# Mutating an antibody Fv against a Nostocales helix-turn-helix domain protein

Target, a helix-turn-helix domain protein from Nostocales (possibly one domain of it): MLKRPLVVKQPEIGGLIREFCLLTGLTQEQFGAYLGVTYGTINRWENGRSKSSPMAMDKIEQKLGEWGEQGKILLRKYLVK

Starting Fv: VH: QVQLVQSGAEVKKPGSSVKVSCKASGGSISRFLISWVRQAPGQGLEWMGWIIPKFGITNYAQKFQGRVIITADESSNTAYMELNSLKSEDTAVYYCAKLLQSESDGGYYSDRGGLDIWGQGTMVTVSS VL: DIVLTQTPLSLPVSLGDQASISCRSSQSVKNLFGENFLHWYLQKPGQSPKLLIYKASNRFSGVPDRFSGSGSGTDFTLKISRVEAEDLGVYFCSQNLHGLPSTFGAGTKLELK

Here is the predicted structure of the unmutated complex.
């Protein structure tokens, strides 16, 4: 069964990243480490300065899956329509 | 130095709405997370919601979902909290407050502490 | 929701006393990196709350060193080593760990005997 993909376009990716960061209770720098990227990458995603790769979006989706119902809420909010 | 200055006291009838303003100076409101917190007379603090104006993202306490609308106008450097369908138990002082955070020239981060800058409060009285 | 329980609700003191205020959370307020998102505020009569301690133990700028915070996970303490008249008022603990919904303790009124 095909899943609806997460949004890969700005500005919606910036909102997803910020809300997920807030959900985790991590600083931006810690959140970068949590995702395996630099905080500069997090900042560029939030500001619409770079497009996330499909691999990065898969990792974000995987990490959101670790957050139970709250992660599911964010996944549903940012699914491609 | 960041300051938050709120609109003046209001007296409202039950069933009406109130919109409280929170004007920032000494910094751009777009960079802030602005929380709204209220305090009924003689009582504790109750979180209502927050906005991050840069992303247009809001989060509302479940108790106020459907009655509260939090917005921001970046051109006037002002956040707003609108509470609808007012009841006598909504009589309170309403505060806006900014989340403690930091940023650097080469990037942007948030160091999540408490609410470091508070507005002076806006008394809203709901009476028949 | 994370519930914060403060004790005592009223704390009568004499000036110069040590004061100790407890805040217990229903769930851990510690993030994945071990930081505690528990904060302390003082509200003096007729004023807005003012941040005293953030992330359990960090004194906010301009807060005298007679204030100290300690604890981890679910149990936290604010101590005032020598109470001064300007310290009277209501102390709140607060947490903002996940998604930044803030919750607040009911408050502890520090007042003269």
């Amino acid at each position: 069964m095909l899943k609806r993909p997460l949004v890969v376009k700005q500005p919606e990716i910036g909102g997803l990243i910020r809300e997920f960061c807030l959900l985790t209770g991590l600083t931006q720098e810690q959140f970068g480490a949590y995702l395996g990227v630099t905080y500069g990458t997090i900042n560029r995603w939030e500001n619409g300065r770079s497009k996330s790769s499909p691999m990065a979006m898969d990792k974000i989706e995987q990490k959101l899956g670790e957050w139970g119902e709250q992660g599911k809420i964010l996944l549903r909010k940012y699914l491609v329509k | 130095q960041v300051q938050l200055v709120q609109s003046g006291a209001e007296v409202k009838k039950p069933g009406s709405s109130v919109k409280v303003s929170c004007k920032a100076s000494g910094g751009s409101i777009s960079r802030f997370l602005i929380s709204w917190v209220r305090q009924a007379p003689g009582q504790g603090l109750e979180w209502m919601g927050w906005i991050i104006p840069k992303f247009g993202i809001t989060n509302y306490a479940q108790k106020f979902q459907g009655r509260v609308i939090i917005t921001a106008d970046e051109s006037s450097n002002t956040a707003y909290m609108e509470l609808n369908s007012l009841k006598s138990e909504d009589t309170a002082v309403y505060y806006c407050a900014k989340l403690l955070q930091s940023e650097s020239d080469g990037g942007y981060y948030s160091d999540r502490g408490g609410l470091d800058i508070w507005g002076q409060g806006t008394m809203v009285t709901v009476s028949s | 929701d994370i519930v914060l329980t403060q004790t005592p609700l009223s704390l009568p003191v004499s000036l110069g006393d040590q004061a100790s205020i407890s805040c217990r959370s229903s769930q851990s307020v510690k993030n994945l990196f071990g930081e505690n998102f528990l904060h302390w505020y003082l509200q003096k009569p007729g004023q807005s709350p003012k941040l005293l301690i953030y992330k359990a133990s960090n004194r906010f700028s301009g807060v005298p060193d007679r204030f100290s915070g300690s604890g981890s996970g679910t149990d936290f303490t604010l101590k005032i080593s020598r109470v001064e008249a300007e310290d009277l008022g209501v102390y709140f603990c607060s947490q903002n760990l996940h998604g930044l919904p803030s919750t607040f303790g009911a408050g502890t009124k520090l007042e003269l005997k």

The site centered on the target helix bearing R18, E19 and L22 and the following loop, G25 to T27. Heavy-chain CDR-H2 lay against that helix, while light-chain CDR-L1 covered target L26, Q30 and Y34. Numbering is sequential along each chain.

All structures were computer models, and all binding outcomes were predicted from them rather than measured. Each variant was compared with the template, the best design up to that point.

## Heavy-chain Y109S+S110R

With Y109S+S110R, predicted affinity fell. In CDR-H3, Y109 had rested against target Q28, while S110 had grazed target T27 and Q28. Losing the aromatic ring or adding a bulky charge may have hurt, but the variant could not be placed reliably, and it was dropped.

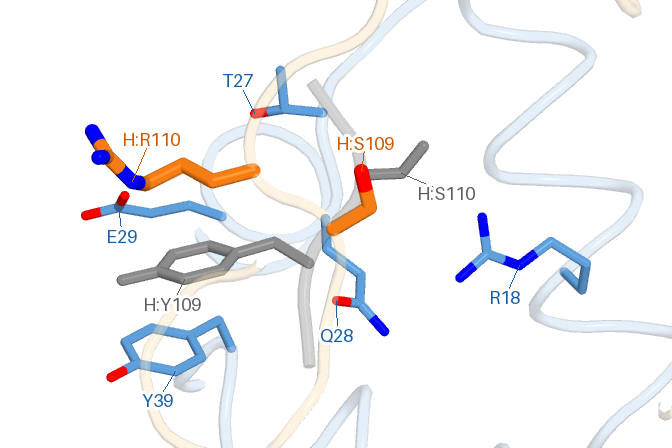
Heavy-chain Y109S+S110R laid onto the template's pose near target T27 and Q28, with old side chains gray, new ones orange and target residues blue. These views use one predicted model apiece and draw its polar contacts as dashes; the discussion ignores those that don't recur across predictions.

## Light-chain N31I+E35R

N31I+E35R underperformed in silico and was discarded. In CDR-L1, N31 had hydrogen-bonded to the target G25 backbone and E35 to target Q30. Isoleucine's side chain cannot hydrogen-bond, and arginine replaces an acceptor with a donor, but the pose was too uncertain to confirm either explanation.

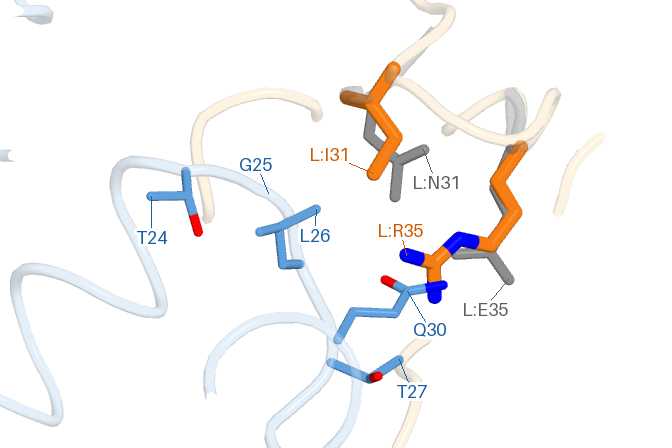
Light-chain N31I+E35R laid onto the template's pose near target G25, L26 and Q30.

## Heavy-chain I52D + light-chain G99Y

I52D+G99Y was predicted to bind better and became the template. In CDR-H2, I52 had merely leaned on target R18, whereas aspartate formed a salt bridge with it. In CDR-L3, tyrosine kept glycine's backbone hydrogen bond to target L22, added packing against target E19, L22 and L23, and hydrogen-bonded to E19.

Heavy-chain R112 lost its bond to the target L22 backbone. Both mutations looked chemically well matched, though neither was tested alone.

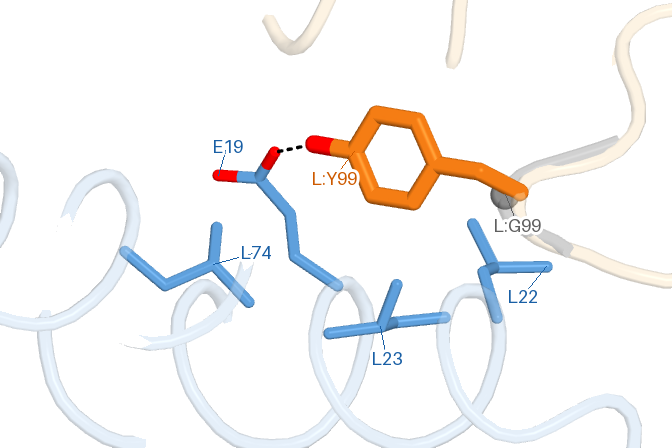
Light-chain G99Y beside target E19, L22 and L23.

## Light-chain P101R

The predicted effect of P101R was positive, so it was carried forward. Neither residue at this CDR-L3 position held a steady contact with the target. Removing proline might have relaxed the loop, but the contacts offered no explanation.

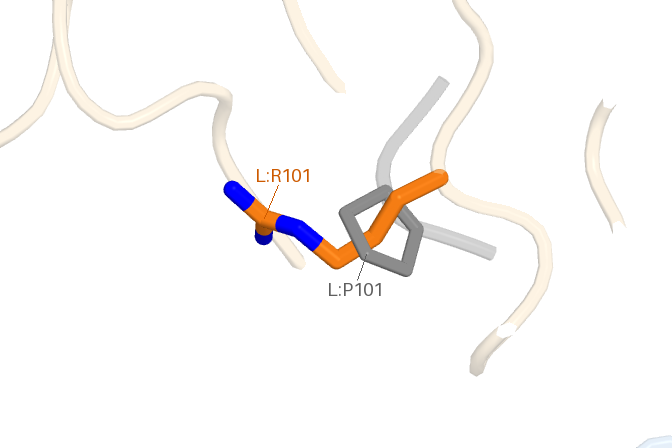
Light-chain P101R, with no target residue close enough to draw.

## Heavy-chain G113R

G113R left predicted affinity about unchanged and was not kept. The CDR-H3 glycine had no stable contact, while arginine lay against target G25 and hydrogen-bonded to the target L26 backbone. Heavy-chain D111 also reached target T27. These additions brought no evident benefit.

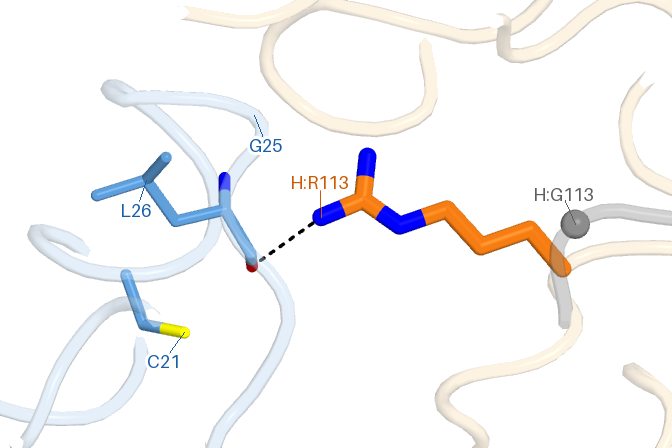
Heavy-chain G113R beside target C21, G25 and L26.

## Light-chain L97Q

L97Q outperformed the template in silico and replaced it. This CDR-L3 residue only brushed the target, at L22 and G25 before and at T24 and G25 afterward.

The surroundings changed more. Heavy-chain R112 gained a hydrogen bond to the target L26 backbone, light-chain L32 packed against L26, and light-chain Y99 moved its backbone bond from target L22 to L23. Light-chain N31 lost its bonds to target G25 and Q30. The benefit may have come indirectly, from a reseating of the loops.

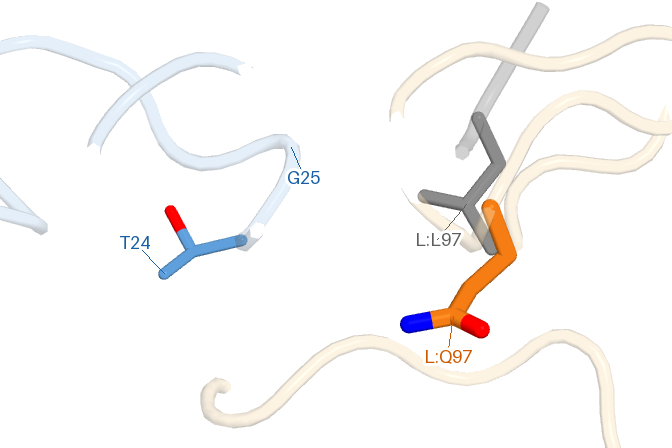
Light-chain L97Q near target T24 and G25.

## Heavy-chain R112N + light-chain L32P

Predicted affinity fell sharply with R112N+L32P, which was rejected. R112 had packed against target L26 and bonded to its backbone, despite sitting near the like-charged target R18. The shorter asparagine made no lasting contact. In CDR-L1, proline kept leucine's contacts with target L26 and W67 but lost Y34. Either mutation could have contributed.

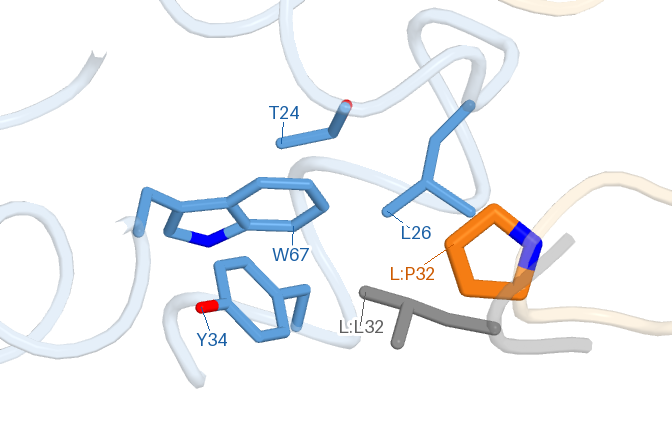
Light-chain L32P among target L26, Y34 and W67.

## Heavy-chain G113R on the L97Q template

This time G113R was predicted to bind far worse, and the template stood. Arginine again bonded to the target L26 backbone, where glycine had made no contact, but heavy-chain R112 lost its own bond there. Heavy-chain I57 also left target R18, and light-chain L32 left target Y34, although light-chain N31 regained hydrogen bonds.

The neighboring arginines may have competed for the L26 backbone, which R112 had not been using when G113R was neutral.

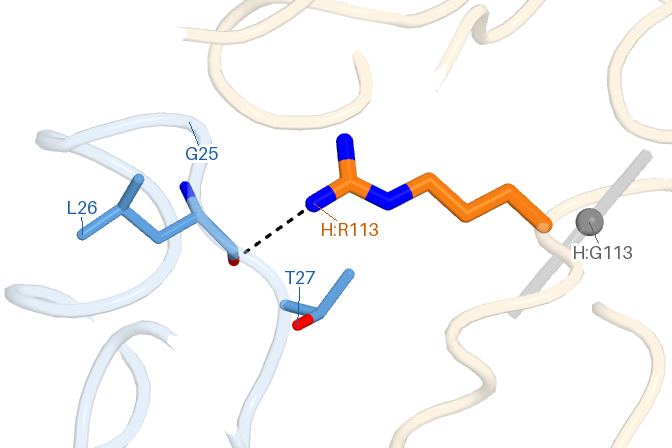
Heavy-chain G113R near target G25, L26 and T27, with the old binder laid onto the new pose.

## Heavy-chain D52K+Y108W

D52K+Y108W underperformed badly in silico and was set aside. Lysine removed the salt bridge to target R18, putting a positive charge where a negative one had fitted. In CDR-H3, Y108 had skimmed target R18, Q28 and E46, while tryptophan found no steady partner. Heavy-chain F55 also came away from target G14, G15 and E46. Charge reversal was a plausible cause, though it was not isolated.

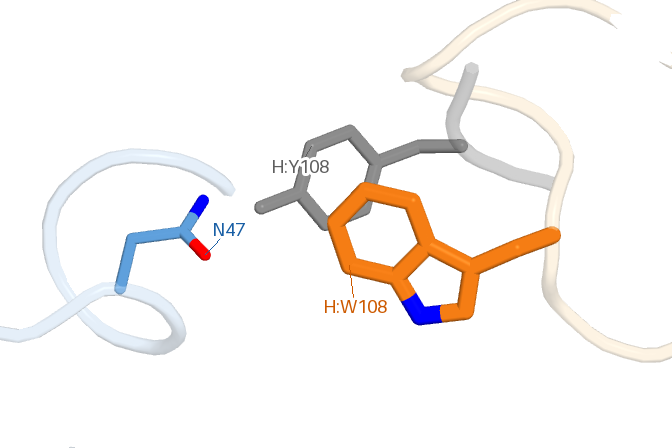
Heavy-chain Y108W near target N47, with the old binder laid onto the new pose.

## Heavy-chain Y108F + light-chain E35G

Predicted affinity was much lower for Y108F+E35G, so neither mutation was kept. Phenylalanine turned a glancing contact with target R18 into packing, but glycine gave up E35's hydrogen bond to target Q30. Light-chain L32 lost target L26, and light-chain Y99 lost its packing on target E19 and its backbone bond to target L23. New bonds to the target G25 backbone apparently did not compensate.

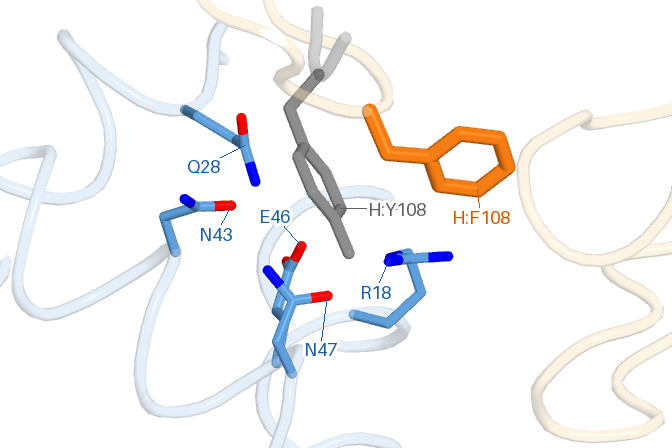
Heavy-chain Y108F near target R18, Q28 and E46.

## Heavy-chain F55Y+R112N

F55Y+R112N had a negative predicted effect and was dropped. In CDR-H2, tyrosine preserved phenylalanine's packing on target G14, G15, R18 and E46 and added a hydrogen bond to the E46 backbone. Heavy-chain D111 gained a salt bridge to target R18. However, N112 gave up arginine's hold on target L26, and light-chain Y99 lost its backbone bond to target L23. Those losses may have outweighed the gains.

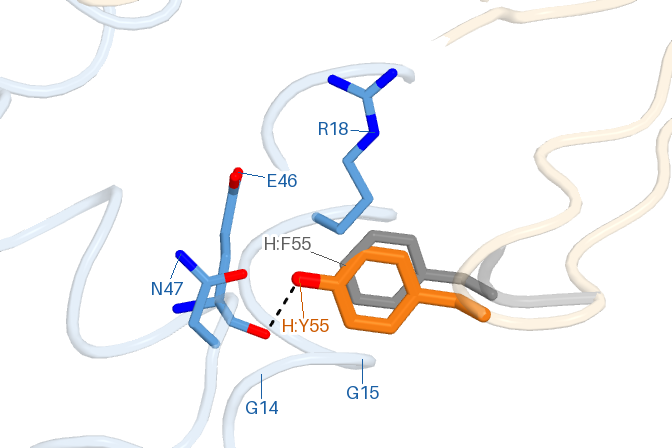
Heavy-chain F55Y against target G14, G15, R18 and E46.

## Heavy-chain E103Y+S104G

Predicted affinity rose with E103Y+S104G, making it the new template. Neither CDR-H3 position touched the target consistently, before or after. Removing a charge and adding a flexible glycine might have altered the loop's shape, but no direct contact accounted for the gain.

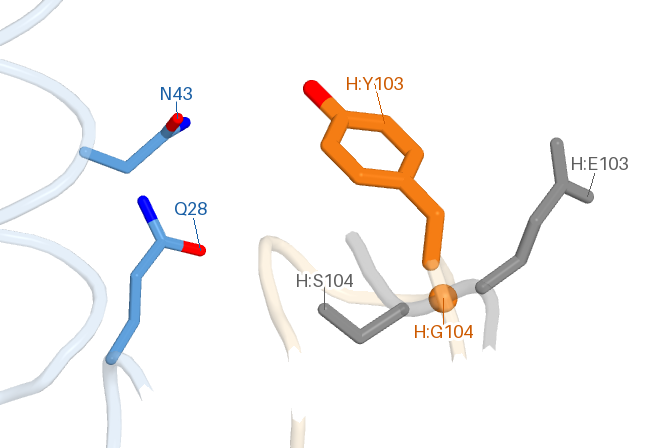
Heavy-chain E103Y+S104G with target Q28 and N43.

## Heavy-chain I57V + light-chain L100S

I57V+L100S was predicted to bind much worse and was discarded. In CDR-H2, I57 had spanned target R18, E19 and L22, whereas valine reached only E19. In CDR-L3, L100 had rested on target G25, while serine only grazed target L22. Light-chain Y99 also lost its backbone bond to target L23. Trimming both nonpolar side chains probably loosened the fit, even though heavy-chain L33 picked up target L22.

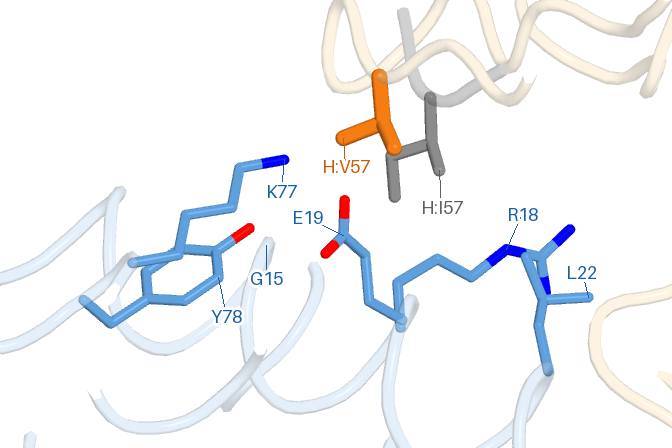
Heavy-chain I57V beside target R18, E19 and L22.

## Heavy-chain F55Y+R112N on the E103Y+S104G template

F55Y+R112N again underperformed in silico, leaving the template in place. Y55 kept the ring's packing and bonded to the target E46 backbone, while N112 lost arginine's contacts with target L26 and T27. Heavy-chain Y109, S110 and D111 gained contacts, but heavy-chain I57 lost target L22 and light-chain L100 lost target G25. Since F55Y was never tried alone, its own effect remained unknown.

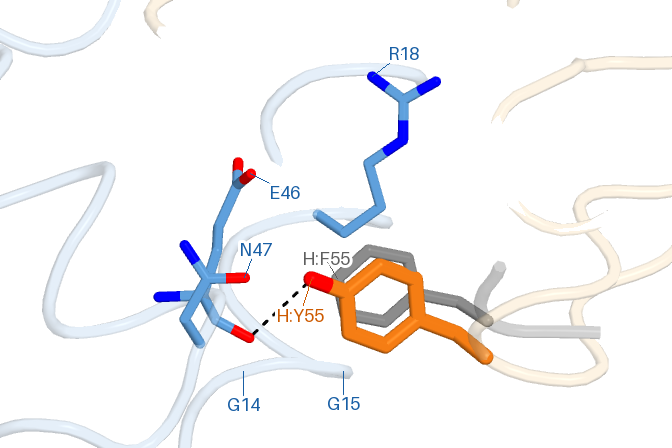
Heavy-chain F55Y among target G14, G15, R18 and E46.

## Heavy-chain Y103T+G106Q

Y103T+G106Q was predicted to bind about as well as the template and was not adopted. Position 103 stayed clear of the target. Also in CDR-H3, G106 had brushed target Y39 and N43, and glutamine brushed only Y39. The result suggested that tyrosine itself was not essential at 103.

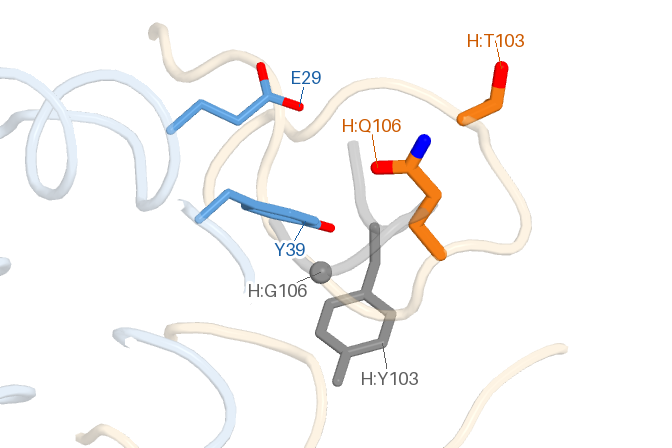
Heavy-chain Y103T+G106Q near target E29 and Y39, with the old binder laid onto the new pose.

## Heavy-chain Y108Q+R112I

The predicted effect of Y108Q+R112I was neutral, and the template was retained. Y108 had only grazed target Q28, whereas glutamine packed against target Y39. Isoleucine lost R112's bond to the target L26 backbone but, unlike asparagine, packed against target T27. That hydrogen bond therefore seemed dispensable, perhaps because packing remained at 112 or because Q108 compensated.

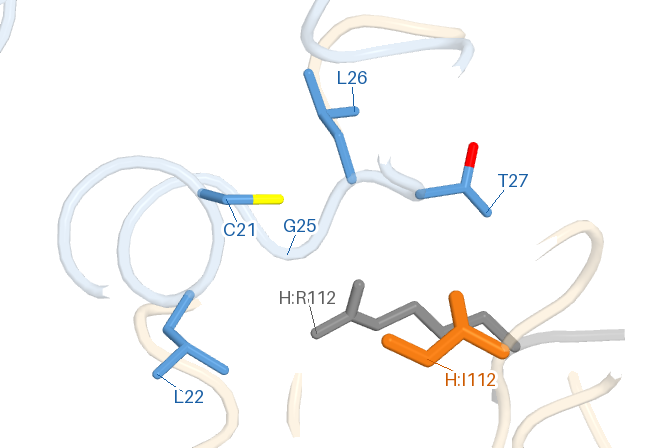
Heavy-chain R112I beside target G25, L26 and T27.

## The best design and what this target wants

The best design carried heavy-chain I52D+E103Y+S104G and light-chain L97Q+G99Y+P101R. It was predicted to bind far better than the starting Fv, with a confidently modeled interface.

Final Fv: VH: QVQLVQSGAEVKKPGSSVKVSCKASGGSISRFLISWVRQAPGQGLEWMGWIDPKFGITNYAQKFQGRVIITADESSNTAYMELNSLKSEDTAVYYCAKLLQSYGDGGYYSDRGGLDIWGQGTMVTVSS VL: DIVLTQTPLSLPVSLGDQASISCRSSQSVKNLFGENFLHWYLQKPGQSPKLLIYKASNRFSGVPDRFSGSGSGTDFTLKISRVEAEDLGVYFCSQNQHYLRSTFGAGTKLELK

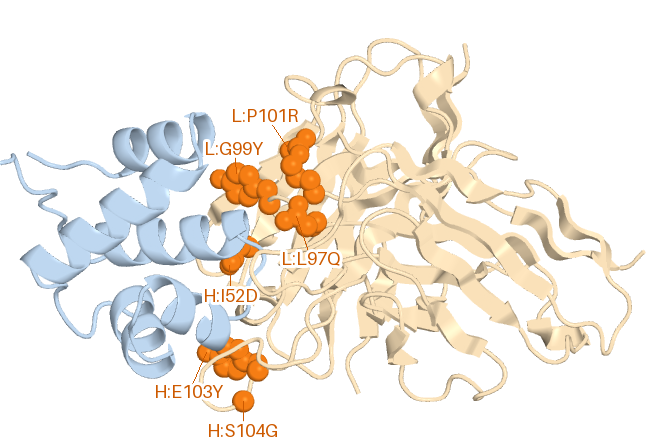
The final complex, with the target pale blue, the binder pale orange and side chains that differ from the start as orange spheres.

Along the target's R18 to L23 helix, the predictions favored an acid at heavy-chain 52 facing R18, and a tyrosine at light-chain 99 that both packed and hydrogen-bonded to E19. Heavy-chain W50, F55 and I57 supplied the surrounding nonpolar surface, and heavy-chain K54 bonded to target N47.

Around the target's G25 to T27 loop, they favored keeping leucine at light-chain 100 and a side chain able to pack at heavy-chain 112, such as arginine or possibly isoleucine. Light-chain L32, F33 and H98 covered the nonpolar patch of target L26, Y34 and W67, with light-chain E35 bonding to target Q30. Light-chain Q97 and R101 and the heavy-chain Y103/G104 pair appeared to help indirectly.

The predictions disfavored arginine at heavy-chain 113 once R112 held the target L26 backbone. They also disfavored variants with lysine at heavy-chain 52, asparagine at heavy-chain 112, a replacement for light-chain E35, or smaller residues at heavy-chain 57 and light-chain 100, although those mutations were only tested in pairs.